The target is a DUF1488 family protein from Caballeronia.

Target sequence: MRLATYRLLTPASFDFSYATSPTLPIKVPVPEPQISADKSNLTFILPRRGEPVTCIVSRAALEAYFWLAPNADDARTLTVFRNGFGRILAVAERKLLAHPSTHLELSAPDFAKS

Starting nanobody, numbered sequentially along the chain: QVQLQESGGGLVQAGGSLRLSCAASGNIYGIVSMGWYRQAPGKERELVASISVGGKTNYADSVKGRFTISRDNAKNTVYLQMNSLKPEDTAVYYCAAGYLFDSGTLLGSVEDADYWGQGTQVTVSS

The predicted pose of the binder on its target:
């Protein structure tokens, strides 16, 4: 049942859509989120067709609005970020629509009404 | 680096319902949009529905009111509830995901998708 077996099917004699395989030529690597050395923020990248957006979310925002304990380690911080990414992205989208930029800082006030 | 696994396809009578699921695994932090496309024999692959991590959705006109897309970000899984199925809905349904934060972070044309599942057949009998 392997992809290799599926790829060996010829379109003329069999079905037939191996030419429509969705394998793209290049999977673009997206950097993992990075926590700053002083632990005060987390940086992540939003890719775009133009220049990507470098986004920084403050630890204070994660503590205030995403249930991050004040002394949580990096692993817990990444888990909290991952679980909250949908809300973080929605706030980022709103700010970028209002003020287009390639650099975006998300602080606690940005989440107060979201 | 991202794998998409579809499930839930099959044969159903017209007027019936199916629910498709697609789980994303691998390096998922860059995935901002997920959705469903379909391709019937002899036709081009077309968007059915898409959803952003923030919950914004769009639908093809032909499925509005019948299909509902939803997303569980904690499980990195997208669902397509298909109600009131018609024979015209018969197609291979493909899960797709994109990382580009453009155009409101929703999938549209096939070029917006960066990752594809293998597809699942949906057949609606009359």
């Amino acid at each position: 049942m392997r992809l290799a077996t599926y790829r060996l099917l010829t379109p003329a004699s069999f079905d037939f859509s191996y030419a429509t395989s969705p394998t793209l030529p290049i999977k673009v690597p997206v950097p993992e989120p990075q926590i700053s050395a002083d632990k005060s923020n987390l940086t992540f990248i939003l890719p775009r067709r133009g220049e990507p957006v470098t986004c920084i979310v403050s630890r204070a925002a994660l503590e205030a609005y995403f249930w991050l304990a004040p002394n949580a380690d990096d692993a817990r911080t990444l888990t909290v970020f991952r679980n909250g990414f949908g809300r973080i992205l929605a706030v980022a989208e709103r700010k970028l629509l209002a003020h287009p930029s390639t650099h975006l800082e998300l602080s606690a006030p940005d989440f107060a009404k979201s | 680096q991202v794998q998409l696994q579809e499930s839930g396809g099959g044969l159903v009578q017209a007027g019936g319902s199916l629910r498709l699921s697609c789980a994303a695994s691998g390096n998922i932090y860059g995935i901002v949009s997920m959705g469903w496309y379909r391709q019937a024999p002899g036709k081009e692959r077309e968007l059915v529905a898409s959803i952003s991590v923030g919950g914004k959705t769009n639908y093809a006109d032909s499925v509005k009111g019948r299909f509902t897309i939803s997303r569980d970000n904690a499980k990195n899984t997208v669902y397509l509830q298909m109600n009131s199925l018609k024979p015209e809905d018969t197609a291979v349904y493909y899960c797709a995901a994109g990382y580009l934060f453009d155009s409101g972070t929703l999938l549209g044309s096939v070029e917006d998708a960066d990752y594809w599942g293998q597809g699942t057949q949906v057949t609606v009998s009359s």

Every structure and binding effect described here is a computational prediction, not a measurement.

The first variant, tyrosine 115 to isoleucine, is predicted to be affinity-lowering. In the starting binder, Tyr115 of CDR3 rests against target Lys27, whereas the variant has no reliable pose. The aromatic ring may support the long lysine side chain better than isoleucine does. The starting design remains the template, the best design so far and the one to which substitutions are applied.

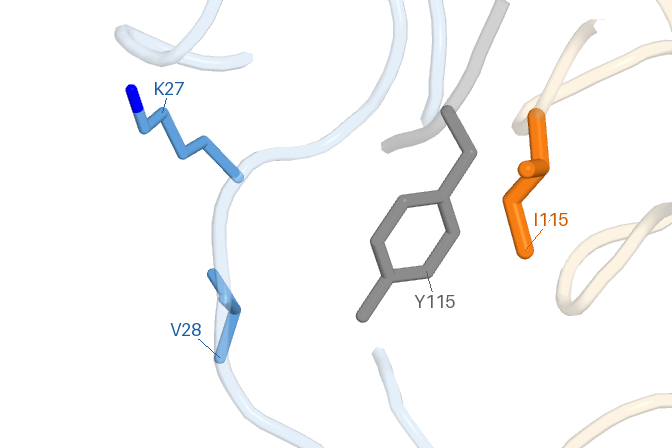
Tyrosine 115 to isoleucine near target Lys27 and Val28, with the old side chain gray, the new one orange and target residues blue. The close-ups each come from a single predicted structure, whose polar contacts are dashed; a bond that most other predictions lack is treated as absent in the text.

When introduced together, isoleucine 28 to threonine, tyrosine 29 to lysine and phenylalanine 101 to tyrosine greatly impair predicted binding. In the template, Tyr29 contacts target Glu32, Pro33 and Arg82, and Phe101 sits among target Leu46, Leu89 and Leu96. The variant cannot be placed with confidence. A positive charge near Arg82 or a hydroxyl among the leucines could each be responsible.

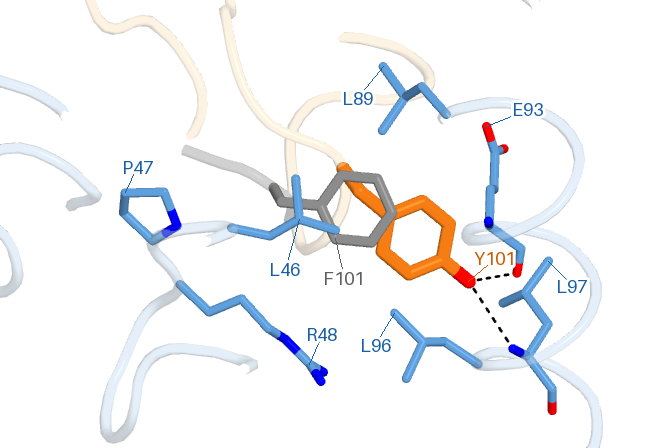
Phenylalanine 101 to tyrosine, with target Leu46, Leu89, Glu93 and Leu96.

With serine 52 to arginine, glycine 54 to glutamine and leucine 100 to methionine introduced, computed affinity rises sharply. The two CDR2 positions previously offered almost no contact. Now Arg52 forms a salt bridge with target Glu93, while Gln54 hydrogen-bonds to the same glutamate and lies against target Gly86 and Leu89. Met100 keeps the leucine's contacts, so the gain probably comes from CDR2, although no substitution is isolated. This variant becomes the template.

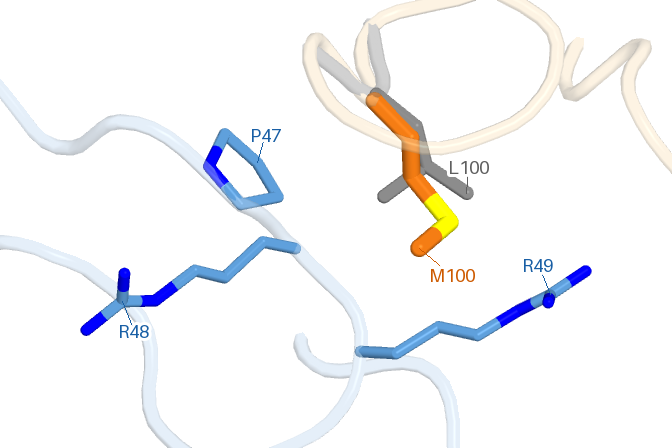
Leucine 100 to methionine beside target Pro47, Arg48 and Arg49, with the old binder laid onto the new pose.

After valine 53 to phenylalanine, tyrosine 99 to alanine and aspartate 102 to arginine, modelled binding moves far below that of the template. No dependable pose emerges. Binder Val53 ordinarily lies against the target helix at Phe85 and Gly86, where a ring may not fit. Alanine removes the ring that covers target Val30 and Pro47, and arginine would bring a like charge toward target Arg48 and Arg49.

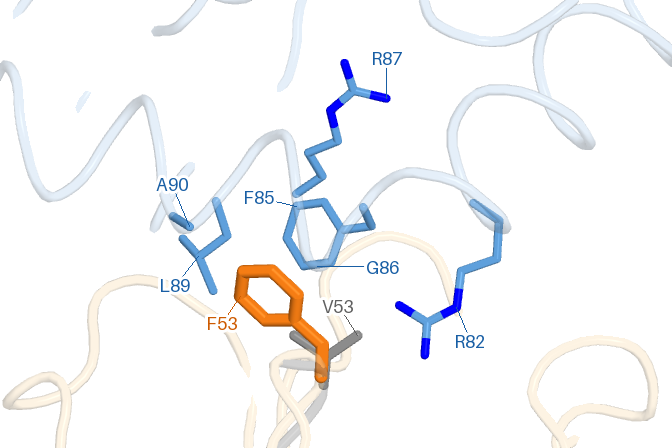
Valine 53 to phenylalanine, laid onto the template's pose near target Phe85, Gly86 and Leu89.

In the tyrosine 99 to isoleucine variant, the predicted interaction is greatly weakened. Ile99 touches target Val28 and Val30 but not Pro47, and the pose shifts. Backbone hydrogen bonds from binder Ile28, Tyr29 and Ile31 to target Arg82 disappear, suggesting that this CDR3 side chain influences how CDR1 is seated.

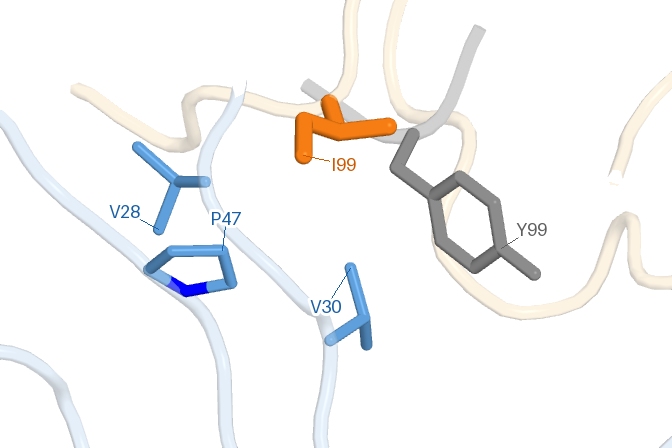
Tyrosine 99 to isoleucine, with target Val28, Val30 and Pro47.

The variant combining arginine 52 to histidine, glutamine 54 to leucine and tyrosine 99 to tryptophan is predicted to be strongly affinity-lowering. His52 loses the salt bridge to target Glu93, and Leu54 touches that glutamate but cannot hydrogen-bond through its side chain. Trp99 spreads onto target Lys27 and Val28 as the pose shifts. The added contact apparently does not replace the polar bonds from CDR2.

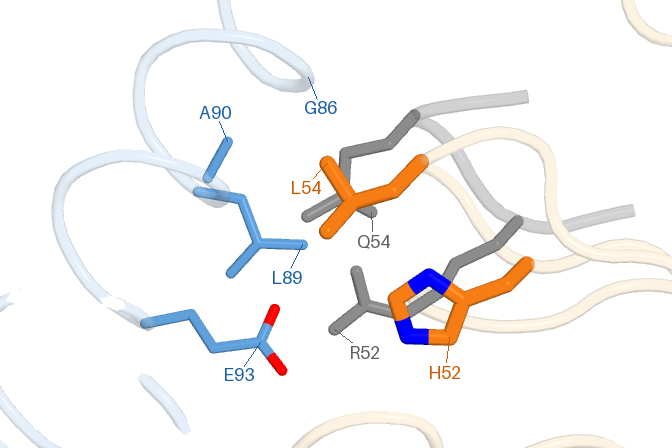
Glutamine 54 to leucine and arginine 52 to histidine, with target Gly86, Leu89, Ala90 and Glu93.

When introduced into the template, glycine 30 to threonine, tyrosine 99 to isoleucine and serine 103 to glycine improve predicted binding. Where Gly30 only grazes the target, Thr30 meets the aromatic cluster of target Phe44, Phe81 and Phe85. Ile99 retains only target Pro47, and position 103 stays marginal. Because Ile99 alone was harmful, filling the space beside the phenylalanines is the likeliest source of the gain. All three substitutions are carried forward.

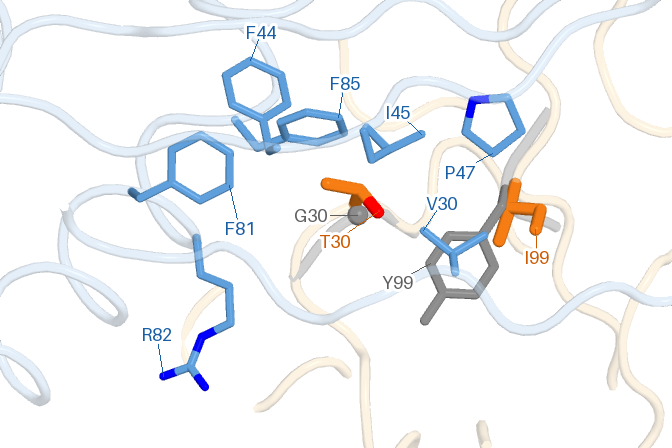
Glycine 30 to threonine and tyrosine 99 to isoleucine, with target Phe44, Pro47, Phe81 and Phe85.

With valine 32 to isoleucine, lysine 56 to arginine and glycine 108 to tyrosine introduced, computed affinity holds roughly steady. Ile32 keeps target Leu89 and also reaches Phe85, while positions 56 and 108 make no lasting contact. Binder Phe101 and Asp102 lose some packing around target Arg48, which may offset the addition. The template is unchanged.

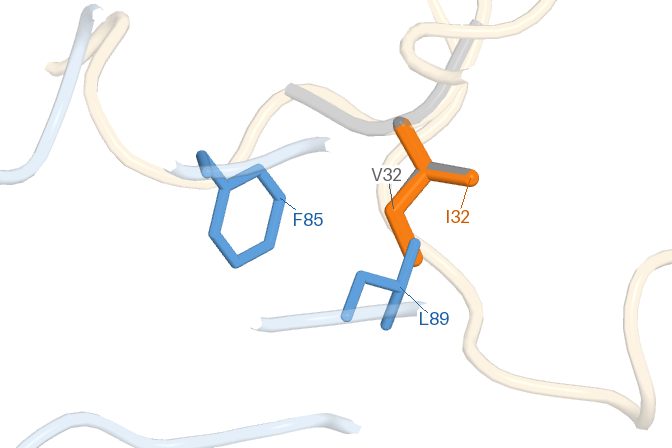
Valine 32 to isoleucine beside target Phe85 and Leu89, with the old binder laid onto the new pose.

After arginine 52 to serine, glutamine 54 to glycine and isoleucine 99 to tyrosine, modelled binding moves steeply downward. Tyr99 gains contact with target Val30 and a hydrogen bond to the backbone of target Val28, but both shortened CDR2 residues disengage and the pose shifts. The loss of their bonds to target Glu93 is the probable cause.

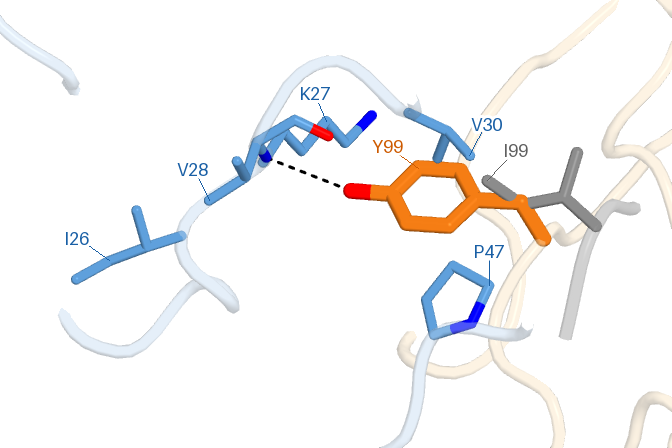
Isoleucine 99 to tyrosine, with target Val28, Val30 and Pro47.

In the variant with methionine 100 to isoleucine, phenylalanine 101 to glycine and aspartate 102 to lysine, the predicted interaction is severely weakened. In the template, Phe101 fills a largely hydrophobic site that includes target Leu46, Val53, Leu89 and Leu96, and its backbone pairs with that of target Pro47. Glycine would empty this site, and lysine would face target Arg48 and Arg49. Either could explain why the variant finds no settled pose.

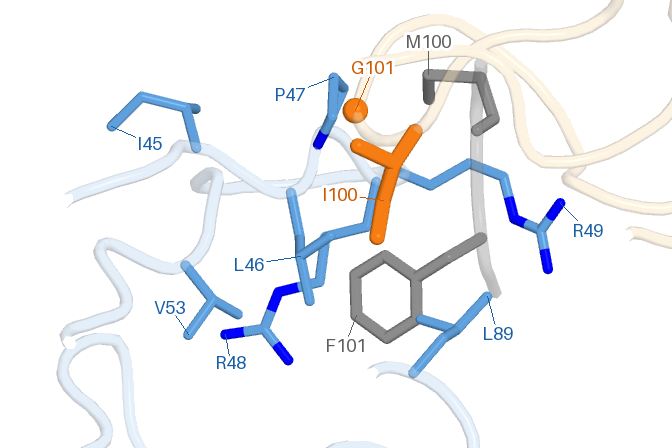
Phenylalanine 101 to glycine and methionine 100 to isoleucine, laid onto the template's pose near target Leu46, Pro47, Arg48 and Leu89.

The variant carrying tyrosine 29 to phenylalanine, threonine 30 to serine and methionine 100 to isoleucine is computed to be strongly affinity-lowering. Each conservative change sheds target contacts: Phe29 loses Glu32 and Leu78, Ser30 leaves the phenylalanine cluster for Val30, and Ile100 loses Pro47. Threonine's methyl group may be what suits the cluster, but its contribution is not separated from the others.

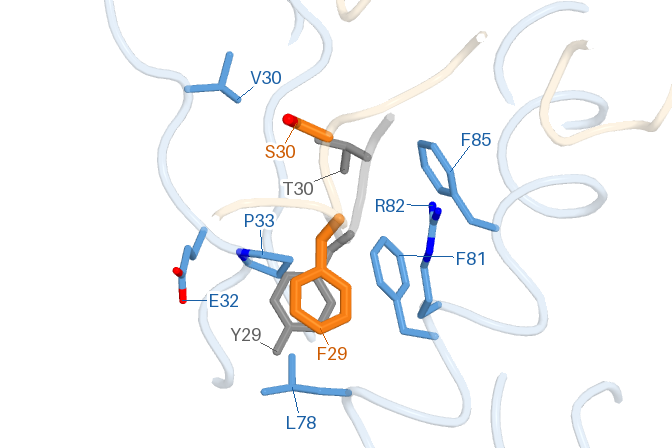
Tyrosine 29 to phenylalanine and threonine 30 to serine, with target Val30, Pro33, Leu78, Phe81 and Phe85.

When introduced together, asparagine 27 to tyrosine, arginine 52 to valine and glutamine 54 to lysine greatly impair predicted binding. All three original residues make polar bonds, Asn27 to the backbone of target Val30 and the other two to target Glu93. Lysine could in principle pair with the glutamate, but it does not rescue this combination, whose pose is uncertain.

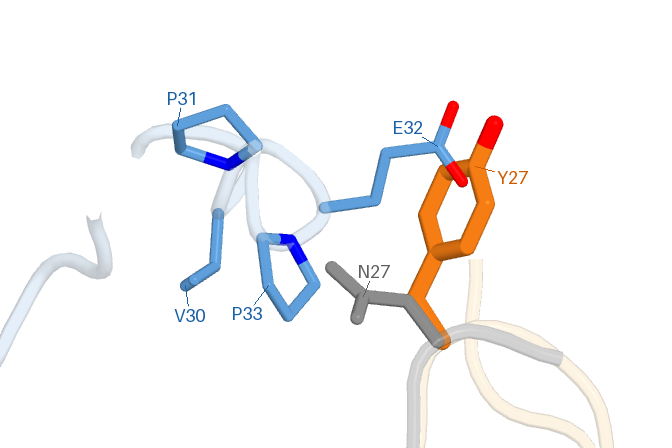
Asparagine 27 to tyrosine, with target Val30, Pro31, Glu32 and Pro33.

With isoleucine 99 to tyrosine introduced alone, computed affinity rises. The ring again spans target Val30 and Pro47, binder Val32 regains target Phe85, and binder Asp112 forms a salt bridge with target Arg49. Tyrosine thus outperforms isoleucine in both backgrounds tested, and the earlier loss on restoring it alongside Ser52 and Gly54 points to that pair. This variant becomes the template.

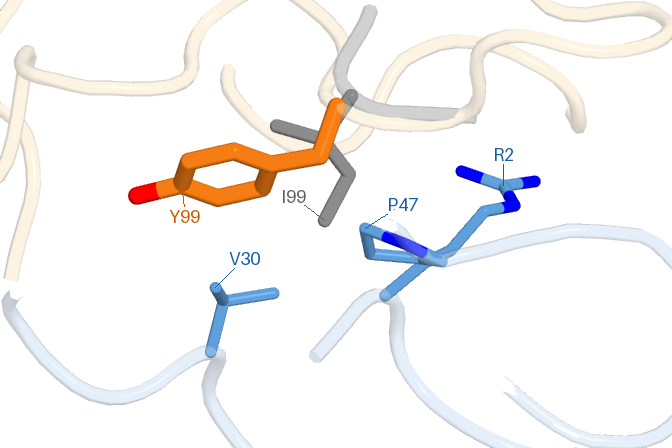
Isoleucine 99 to tyrosine, with target Arg2, Val30 and Pro47.

After isoleucine 28 to leucine, tyrosine 29 to asparagine and aspartate 102 to asparagine, modelled binding moves sharply downward. In the template, Ile28 leans on target Arg82, and Tyr29 nestles against target Pro33, Leu78 and Phe81. Asparagine is probably too small and polar for that patch, and at position 102 it removes a negative charge near target Arg48 and Arg49. No reliable pose is available to distinguish these effects.

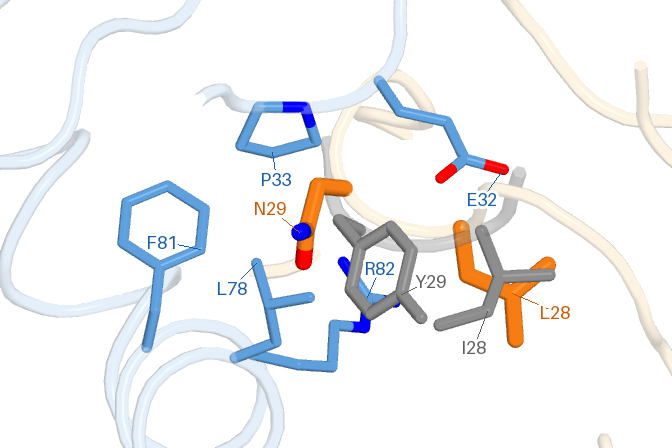
Tyrosine 29 to asparagine and isoleucine 28 to leucine, laid onto the template's pose near target Pro33, Leu78, Phe81 and Arg82.

In the variant with valine 53 to phenylalanine, glutamine 54 to glycine and methionine 100 to arginine, the predicted interaction is greatly weakened. The binder again lacks a well-defined placement. Phe53 may crowd the target helix, Gly54 has no side chain to reach target Glu93, and Arg100 would put a positive charge where methionine lies along target Arg48 and Arg49.

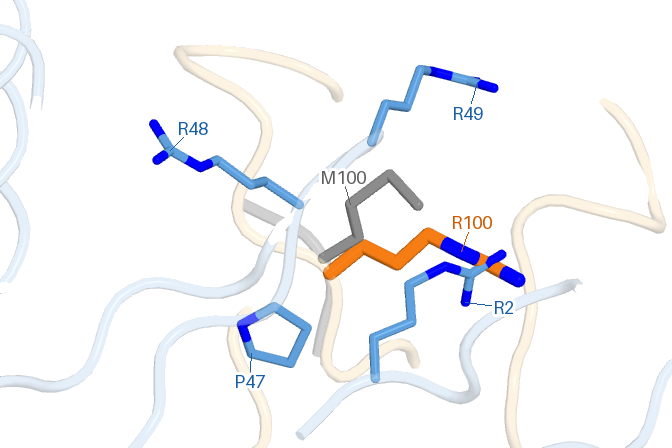
Methionine 100 to arginine, laid onto the template's pose near target Pro47, Arg48 and Arg49.

The isoleucine 31 to valine variant is predicted to be strongly affinity-lowering. Ile31 hydrogen-bonds through its backbone to target Arg82, whereas Val31 has no stable contact, although binder Asp102 gains a salt bridge with target Arg49. The contacts do not readily explain so large a loss from one carbon. Isoleucine may help to hold CDR1 in shape.

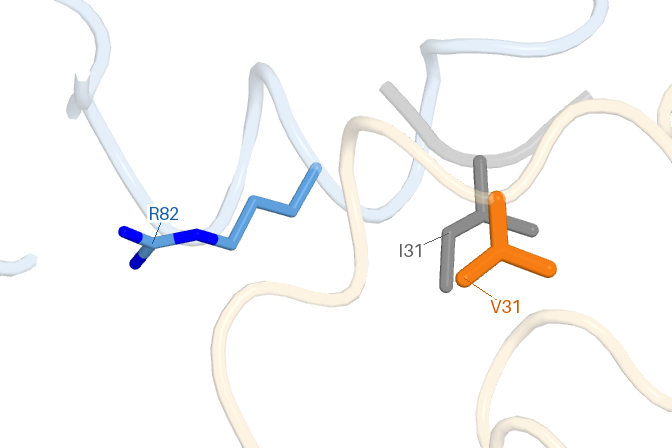
Isoleucine 31 to valine, with target Arg82.

When introduced into the template, tyrosine 29 to tryptophan, aspartate 102 to leucine and alanine 113 to aspartate severely impair predicted binding. The variant's pose is unresolved. Tryptophan may be too bulky between target Pro33 and Phe81, and leucine cannot reproduce the aspartate's hydrogen bond to the backbone of target Arg49. Binder Ala113 only brushes target Arg2 and Lys27, so its role is unclear.

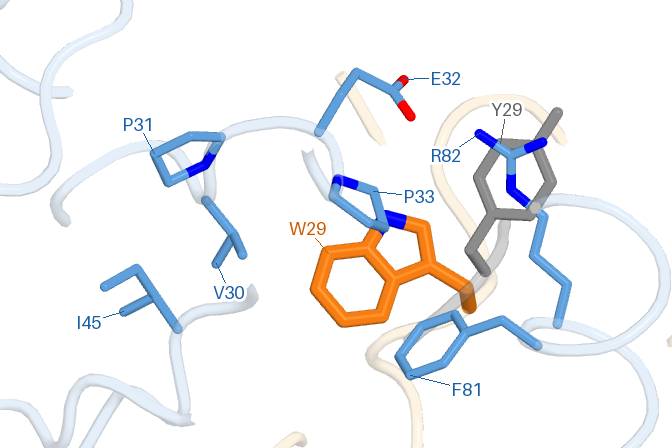
Tyrosine 29 to tryptophan, with target Glu32, Pro33, Phe81 and Arg82.

With isoleucine 28 to leucine, tyrosine 29 to proline and arginine 52 to lysine introduced, computed affinity falls steeply. Lys52 preserves the salt bridge to target Glu93, which suggests that the damage lies in CDR1. There, Leu28 and Pro29 keep their backbone bonds to target Arg82, but the tyrosine's packing against target Pro33, Leu78 and Phe81 is gone. Binder Asn27 and Ile31 also lose their hydrogen bonds.

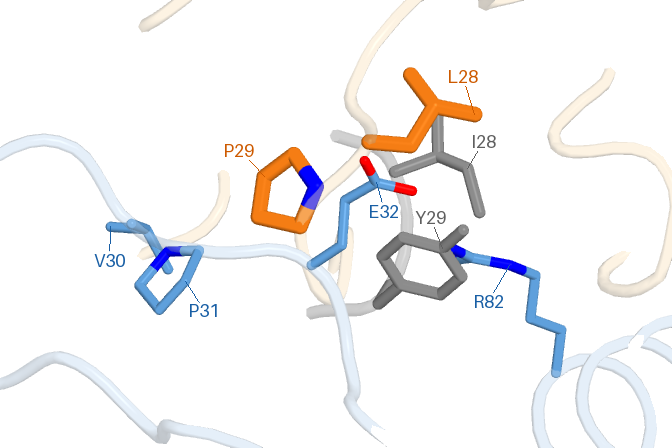
Tyrosine 29 to proline and isoleucine 28 to leucine near target Val30 and Arg82, with the old binder laid onto the new pose.

After asparagine 27 to tyrosine alone, modelled binding moves downward. Tyr27 still touches target Glu32 but gives up the hydrogen bond to the backbone of target Val30, and neighboring binder Ile28 loses its bond to target Arg82. A small amide seems better matched to this stretch of backbone than a large ring.

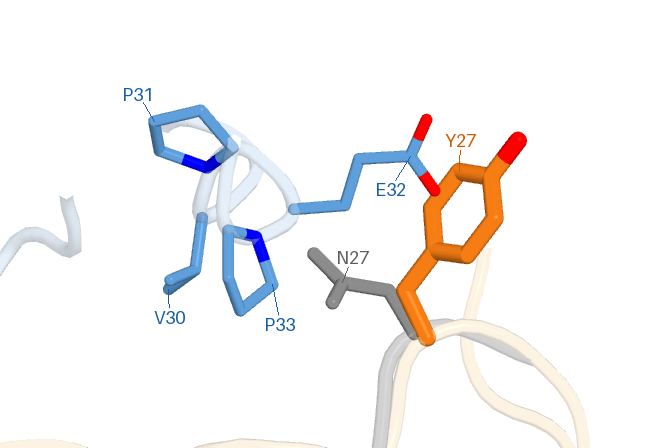
Asparagine 27 to tyrosine beside the target loop from Val30 to Pro33.

The best design overall is the template obtained by restoring Tyr99, and it is predicted to bind far better than the starting nanobody, with a confidently modelled interface. It retains glycine 30 to threonine, serine 52 to arginine, glycine 54 to glutamine, leucine 100 to methionine and serine 103 to glycine.

Final sequence: QVQLQESGGGLVQAGGSLRLSCAASGNIYTIVSMGWYRQAPGKERELVASIRVQGKTNYADSVKGRFTISRDNAKNTVYLQMNSLKPEDTAVYYCAAGYMFDGGTLLGSVEDADYWGQGTQVTVSS

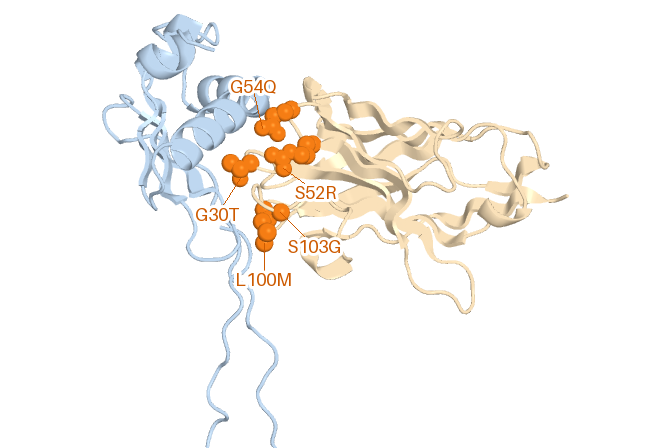
The final complex, with the target pale blue, the binder pale orange and side chains that differ from the start as orange spheres.

The predictions favor a binder that engages this target with all three loops. In CDR1, they favor Asn27 for the backbone of target Val30, Tyr29 for the nonpolar patch at target Pro33, Leu78 and Phe81, and Thr30 for the phenylalanine cluster, with Ile31 and a backbone positioned to bond with target Arg82. In CDR2, they favor a compact Val53 flanked by long hydrogen-bond donors, Arg52 and Gln54, that reach target Glu93. In CDR3, they favor Tyr99 across target Val30 and Pro47, Phe101 in the leucine-lined site, and a neutral Met100 and acidic Asp102 beside target Arg48 and Arg49.

Single substitutions argue against tyrosine at binder position 27, valine at 31 and isoleucine at 99 or 115. The remaining preferences rest on combined substitutions and are less certain. These disfavor positive charges facing the target's arginines, extra bulk at positions 29 and 53, and shortened side chains at positions 30, 52, 54 and 101.